A helical minibinder against a cyanobacterial PilZ domain protein

The target is a PilZ domain-containing protein from Cyanophyceae. Its binding site combines strands, which display both hydrophobic and polar side chains, with loops that offer backbone groups for hydrogen bonding.

Target sequence: MYQDQHPEGKRARTRHLVPVGVSVSLTLPTKKSVFVNLRDVSVQGACILRQGNLDVQEDDTVFFEAHNYDAGSKVTLRSKVCWVRNTGFNTYVGLSFVNASLSQDALTRLVA

Starting binder, 73 residues in three helices: MTYYEAMKKLADEMTEEEAENFLKFNLEFTREQIKRYAREYGDPKKTKRQWAKYEKMQKQHDEILNDKRARNQ

Co-folded model of the target and the binder:
């Protein structure tokens, strides 16, 4: 709890684990949309996970769309791929939101 | 649109085998996410609610797969 009382920059970088009932769709540079699992999220970015391969590279622009079905909230953000890690069976991707961030209220509704 | 409706829509666009693997992966991911959530936050009431949602998710996935299997008979 108190970590959220530190300067705004520290709170802005706090990663929140995502509760059950949140899904993410990424729109790739090819314009195709794929379902991914949301591992964690902050006001500035997210970590997603997908079984198998995901056709993205560092510096790609993707559209991040997250939906919390229980809270009825939905957010869409332009994002840049910061890193990609393939473990052989899974692909992890780090995203940074571009030109905008999640407001704290939007983040709270998403992870409620 | 509900979680069930969203997952059924995706599964309907897949073969039975693809849907089974997709839904299984999502369940395993969710199970591990709840464990991490419990360790990180230590909130028994919220953790209990997460496990209840997980149980509902399992039932919804079973229903989706059973419907697909029935159509293949």
């Amino acid at each position: 709890m108190y970590q959220d009382q530190h300067p705004e920059g520290k709170r802005a970088r706090t990663r929140h684990l995502v509760p059950v009932g949140v899904s993410v769709s990424l729109t790739l540079p090819t314009k195709k949309s794929v379902f991914v699992n949301l591992r964690d999220v902050s006001v500035q970015g997210a970590c997603i996970l997908r079984q198998g391969n995901l056709d993205v590279q560092e510096d790609d622009t993707v559209f991040f769309e997250a939906h919390n079905y229980d809270a009825g909230s939905k957010v869409t953000l332009r994002s840049k791929v910061c890193w990609v890690r393939n473990t052989g069976f899974n692909t992890y991707v780090g995203l940074s939101f571009v030109n905008a961030s999640l407001s704290q209220d939007a983040l709270t509704r998403l992870v409620a | 649109m509900t979680y069930y409706e969203a997952m059924k829509k995706l599964a309907d666009e897949m073969t039975e085998e693809e849907a089974e693997n997709f839904l299984k992966f999502n369940l395993e991911f969710t199970r591990e996410q709840i464990k991490r959530y419990a360790r990180e936050y230590g909130d028994p009431k919220k953790t209990k609610r997460q496990w209840a949602k997980y149980e509902k998710m399992q039932k919804q996935h079973d229903e989706i797969l059973n419907d697909k299997r029935a159509r293949n008979q």

All structures and binding outcomes here come from computation, not experiment. Each variant is compared with its parent sequence, the best design so far. Residues belong to the binder unless marked as the target's.

1. Consider phenylalanine 29 to valine, in helix 2. Relative to the parent sequence, predicted affinity is lowered. Phe29 lies against target Asn37, Arg39 and Leu49, whereas valine misses Arg39, probably because it is too short.

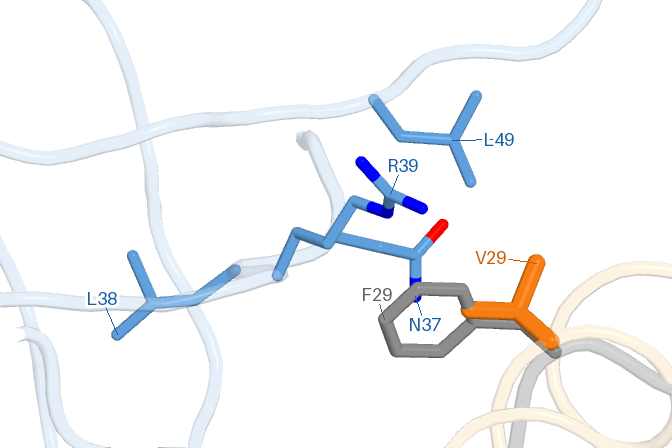
Phenylalanine 29 (gray) to valine (orange), with target Asn37, Leu38, Arg39 and Leu49 (blue). Here and below, any dashes link polar atoms that lie close in one sampled model; the discussion ignores those that don't recur across predictions.

2. The binder with phenylalanine 22 to valine, phenylalanine 29 to leucine and glutamate 40 to methionine is a far weaker predicted hit. In the parent, these helix 2 residues cover target Phe35, the patch around Asn37, and Leu17, respectively. The variant cannot be placed reliably on the target, and no single mutation can be blamed.

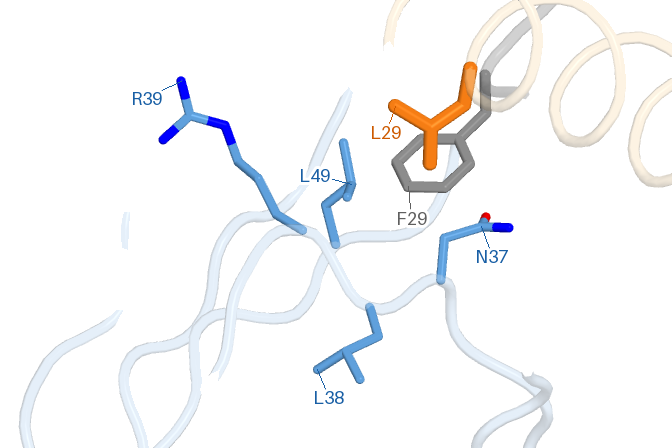
Phenylalanine 29 to leucine, with target Asn37, Leu38, Arg39 and Leu49.

3. Grafting proline 44 to glutamate onto the parent sequence leaves its modelled grip about the same. Neither side chain at this helix 3 position makes lasting contact with the target.

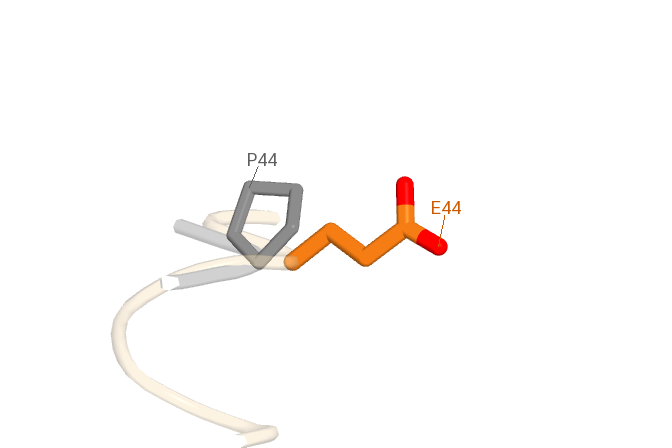
Proline 44 to glutamate, with no target residue near enough to draw.

4. Consider phenylalanine 25 to asparagine, in helix 2. Computed affinity falls. The ring spans target Leu49, Arg50, Gln51 and Asn90, while asparagine reaches only Gln51. Its new hydrogen bond there apparently cannot repay the lost packing.

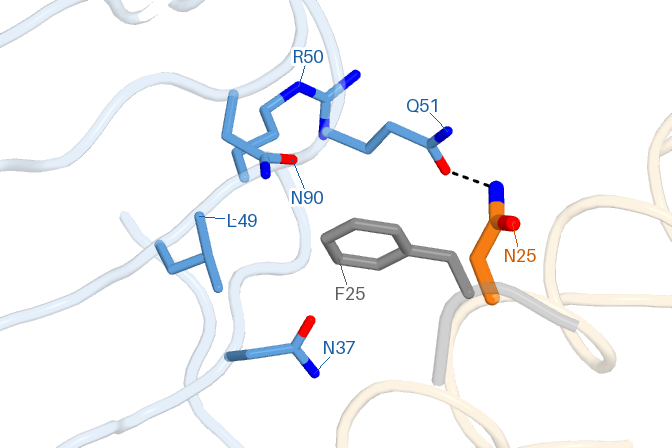
Phenylalanine 25 to asparagine, with target Leu49, Arg50, Gln51 and Asn90.

5. The binder with glutamate 40 to arginine, glutamine 50 to glutamate and asparagine 72 to arginine is a stronger predicted hit. Arg40 stays against target Leu17 and adds a hydrogen bond to the backbone of target Arg15. In helix 3, Glu50 keeps glutamine's contact with target Pro19 and its backbone bond to target Val20, and now also nestles against that valine. Lys53 gains a bond to the same backbone, while Arg72 has no steady partner. Firmer attachment to this loop may explain the gain, though no mutation is isolated. This variant becomes the parent sequence.

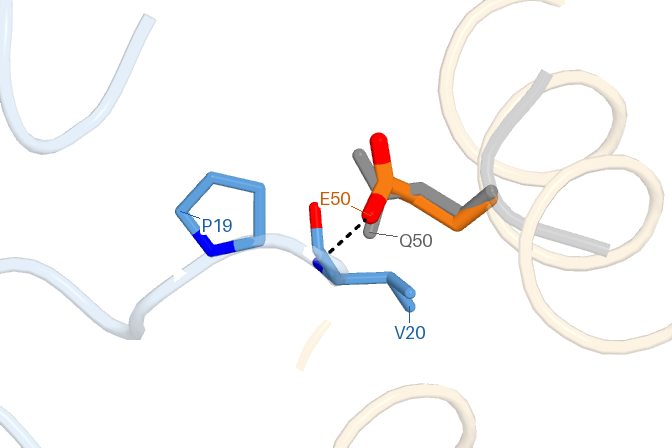
Glutamine 50 to glutamate, with target Pro19 and Val20.

6. Grafting on tyrosine 3 to phenylalanine, phenylalanine 25 to methionine and glutamate 50 to phenylalanine greatly loosens the predicted grip. Phe3, in helix 1, still meets target Tyr69, but Met25 retains only target Gln51. Phe50 keeps target Pro19, yet its ring cannot hydrogen-bond to target Val20, and Tyr41 and Lys53 also lose their bonds to the loop's backbone. These losses seem to outweigh a new contact between Phe29 and target Leu38.

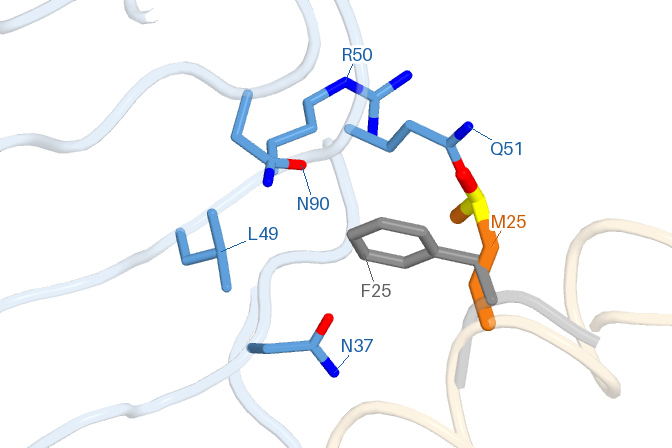
Phenylalanine 25 to methionine, with target Leu49, Arg50, Gln51 and Asn90.

7. Consider phenylalanine 29 to leucine alone. Predicted affinity is sharply lowered. Like valine, leucine keeps target Asn37 and Leu49 but gives up Arg39. In addition, the binder's Asn26 parts from target Phe35, suggesting that in this parent the disturbance spreads along helix 2.

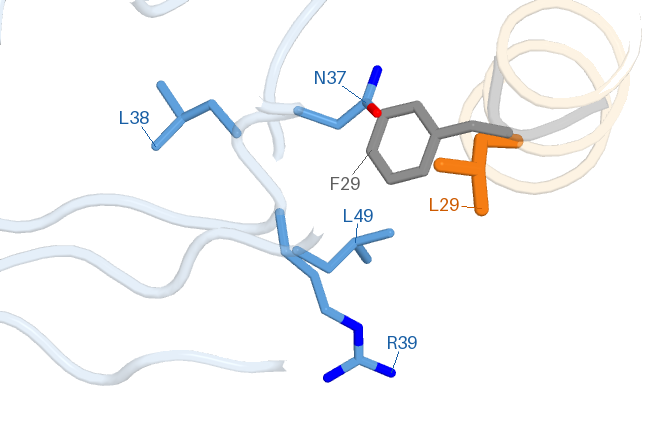
Phenylalanine 29 to leucine, beside target Asn37, Leu38, Arg39 and Leu49.

8. The binder with arginine 36 to glutamate, in helix 2, is a weaker computed hit. Arg36 sits near target Arg39, another positive charge, so reversal might be expected to help, and Glu36 even finds target Leu17. The contacts do not explain the loss.

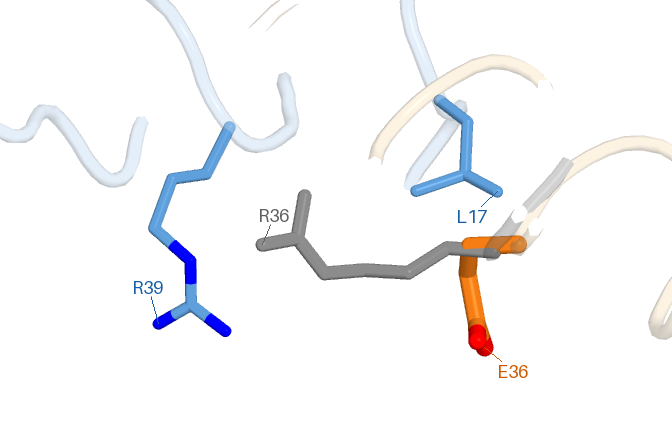
Arginine 36 to glutamate, with target Leu17 and Arg39.

9. Grafting on phenylalanine 25 to leucine, arginine 36 to isoleucine and tyrosine 41 to phenylalanine, all in helix 2, greatly loosens the modelled grip. No trustworthy arrangement of the complex emerges. Plausible causes include removal of the Phe25 ring and of the Tyr41 hydroxyl, the likely partner of the target's Leu17 backbone.

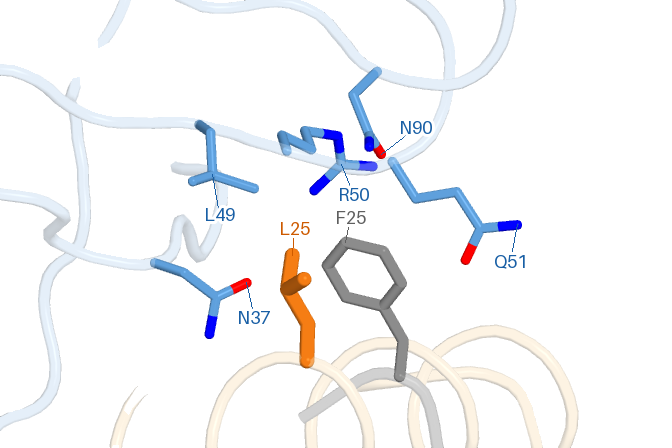
Phenylalanine 25 to leucine, with target Leu49, Arg50, Gln51 and Asn90.

10. Consider methionine 7 to phenylalanine, isoleucine 34 to tyrosine, arginine 36 to glutamine and tyrosine 37 to isoleucine. Expected affinity is lowered. Position 7 shifts from target Phe35 to Ser23, and position 34 lets go of target Val20, against which Glu50 also stops resting. Gln36 and Ile37 both touch target Leu17, but Arg40 and Tyr41 lose their bonds to the target backbone. Despite some new contacts elsewhere, the mutations together appear to spoil the fit along the loop.

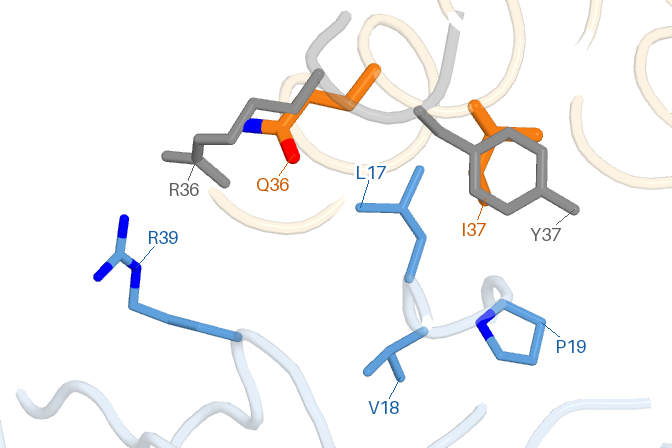
Tyrosine 37 to isoleucine and arginine 36 to glutamine, with target Leu17, Val18, Pro19 and Arg39.

11. The binder with asparagine 26 to glutamine, in helix 2, is a stronger predicted hit. Asn26 hydrogen-bonds to target Asn37 in the starting design, but leans on target Phe35 in the current parent. Glutamine does both, presumably because its extra methylene extends the amide's reach. The mutation is carried forward.

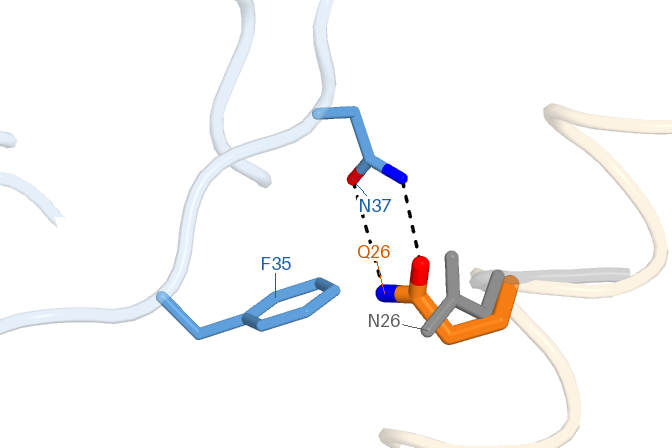
Asparagine 26 to glutamine, with target Phe35 and Asn37.

12. Grafting on alanine 6 to leucine, asparagine 21 to arginine and aspartate 67 to glutamate leaves the computed grip essentially unchanged. Position 6, in helix 1, trades target Tyr69 for Phe35, perhaps an even exchange. Position 21 still only grazes target Gln51, and position 67 remains unengaged. The parent sequence stands.

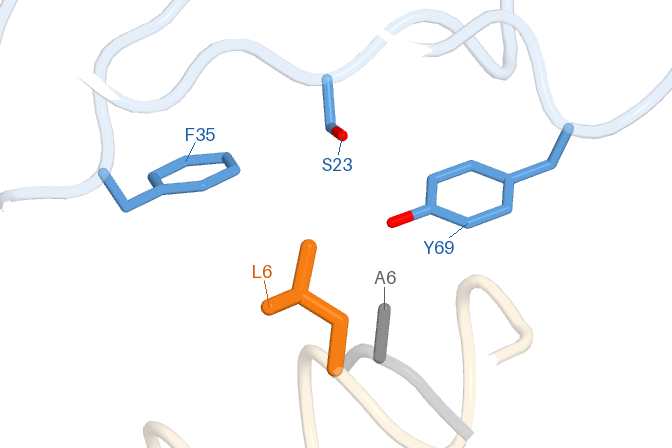
Alanine 6 to leucine, with target Ser23, Phe35 and Tyr69.

13. Consider glutamate 32 to arginine. Predicted affinity is neither clearly raised nor lowered. Although it lies in helix 2, this position has no persistent target contact with either charge.

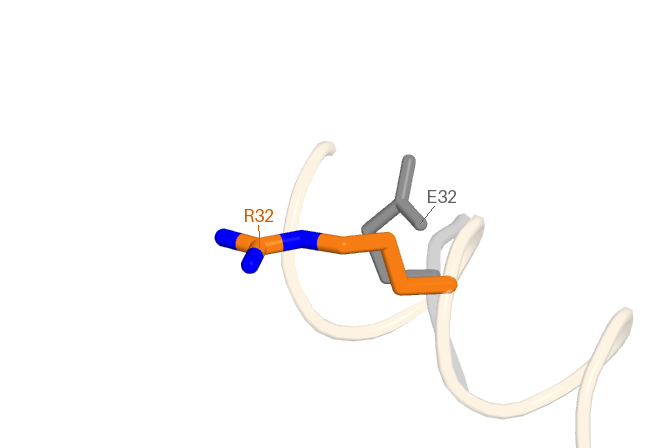
Glutamate 32 to arginine, with no target residue near enough to draw.

14. The binder with lysine 53 to glycine, in helix 3, is a far weaker modelled hit. Lysine lies along target Val20, hydrogen-bonds to its backbone and forms a salt bridge with target Asp70. Glycine merely brushes that valine, which Thr30 also releases. These losses probably account for the drop, and glycine may destabilize the helix too.

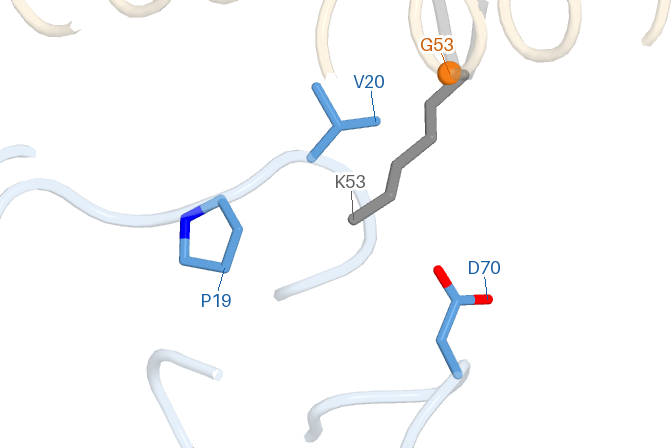
Lysine 53 to glycine, with target Pro19, Val20 and Asp70.

15. Grafting on alanine 6 to leucine, asparagine 21 to arginine, glycine 42 to lysine and histidine 61 to methionine improves the predicted grip. Leu6 now bridges target Phe35 and Tyr69, and Tyr3 gains target Gly21, although Glu50 no longer rests against target Val20. Arg21 remains marginal, and neither Lys42, in a loop, nor Met61, in helix 3, steadily engages the target. Better coverage of the aromatic patch is a plausible cause, but variant 12 also has Leu6 and Arg21, so the accompanying mutations may matter indirectly. All four enter the parent sequence.

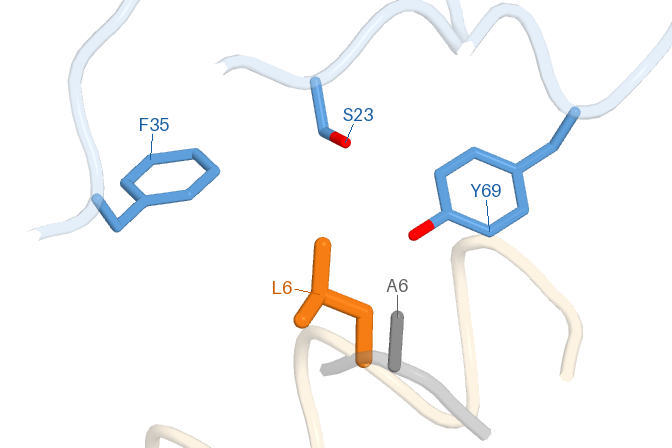
Alanine 6 to leucine, beside target Ser23, Phe35 and Tyr69.

16. Consider threonine 2 to serine, tyrosine 3 to phenylalanine, phenylalanine 25 to lysine and lysine 53 to leucine. Computed affinity falls steeply. Positions 2 and 3 keep their contacts, but Lys25 abandons target Leu49 and Asn90. Leu53 still meets target Val20, yet can supply neither the hydrogen bond nor the salt bridge. Gln33 also loses its bond to the target's Leu38 backbone, and Tyr37 leaves target Val18. Positions 25 and 53 are the likeliest sources of the damage.

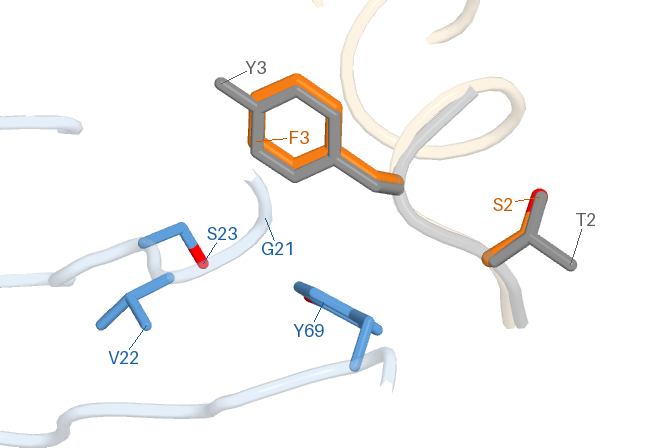
Tyrosine 3 to phenylalanine and threonine 2 to serine, with target Gly21, Val22, Ser23 and Tyr69.

17. The binder with phenylalanine 29 to leucine, now made in the current parent, is a comparable predicted hit. Leucine again misses target Arg39, so that loss alone cannot explain the large penalty in variant 7. This time position 26 keeps its hold on target Phe35, and the intervening mutations may cushion the change. The parent retains Phe29.

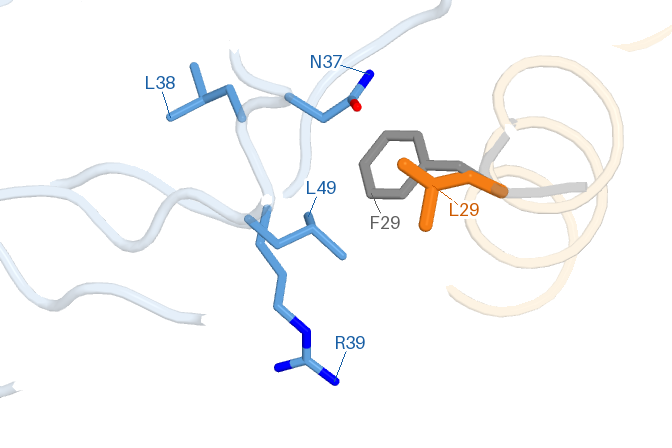
Phenylalanine 29 to leucine, near target Asn37, Leu38, Arg39 and Leu49.

18. Grafting threonine 2 to serine onto the parent sequence leaves its expected grip much the same. Both residues, in the loop before helix 1, only skim target Tyr69, so the methyl group seems to matter little. The mutation is not kept.

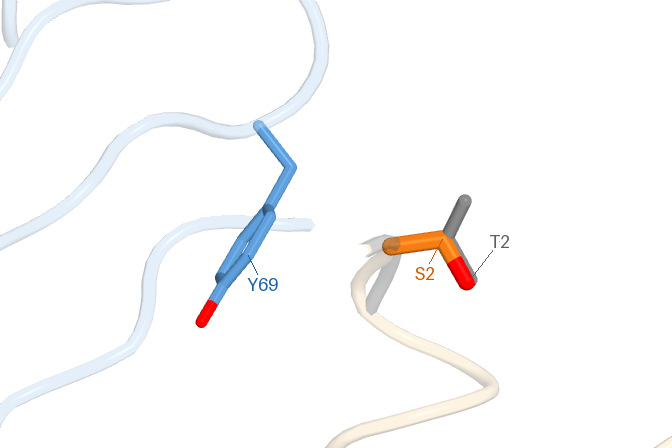
Threonine 2 to serine, with target Tyr69.

The best design is variant 15, which also inherits the mutations of variants 5 and 11. Its interface is modelled with confidence, and it is predicted to bind far better than the starting design.

Final sequence: MTYYELMKKLADEMTEEEAERFLKFQLEFTREQIKRYARRYKDPKKTKREWAKYEKMQKQMDEILNDKRARRQ

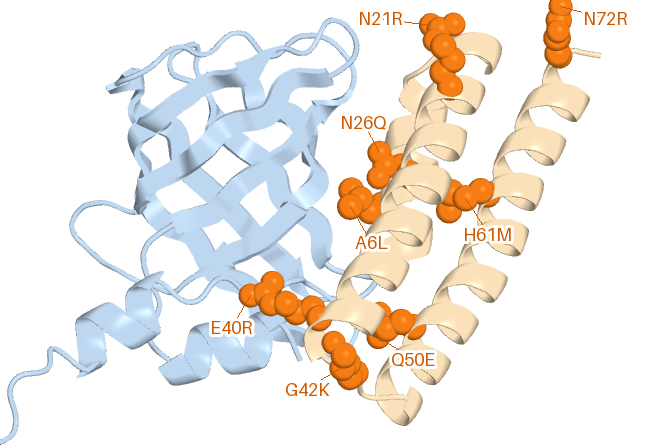
The final complex, with the target pale blue, the binder pale orange and side chains that differ from the start as orange spheres.

Along the target's strands, the predictions favor broad hydrophobic cover. Leu6, Met7, Leu10 and Phe22 gather around target Phe35, with Tyr3 and Leu6 extending to target Tyr69. Gln26 supplies an amide long enough to link target Phe35 and Asn37. Phenylalanine is preferred at position 25, where every variant replacing it fares worse, and is the safest choice at 29, where tolerance of leucine depends on the parent.

Along the target loop from Arg15 to Val20, the predictions favor side chains that both pack and hydrogen-bond to the backbone: Arg40, Tyr41, Glu50 and Lys53, whose positive charge also pairs with target Asp70. Gln33 similarly holds the backbone of target Leu38 and Arg39. The predictions disfavor stripping the polar groups that hold the loop or reversing the charge of Arg36, and they show little gain from single mutations outside the interface.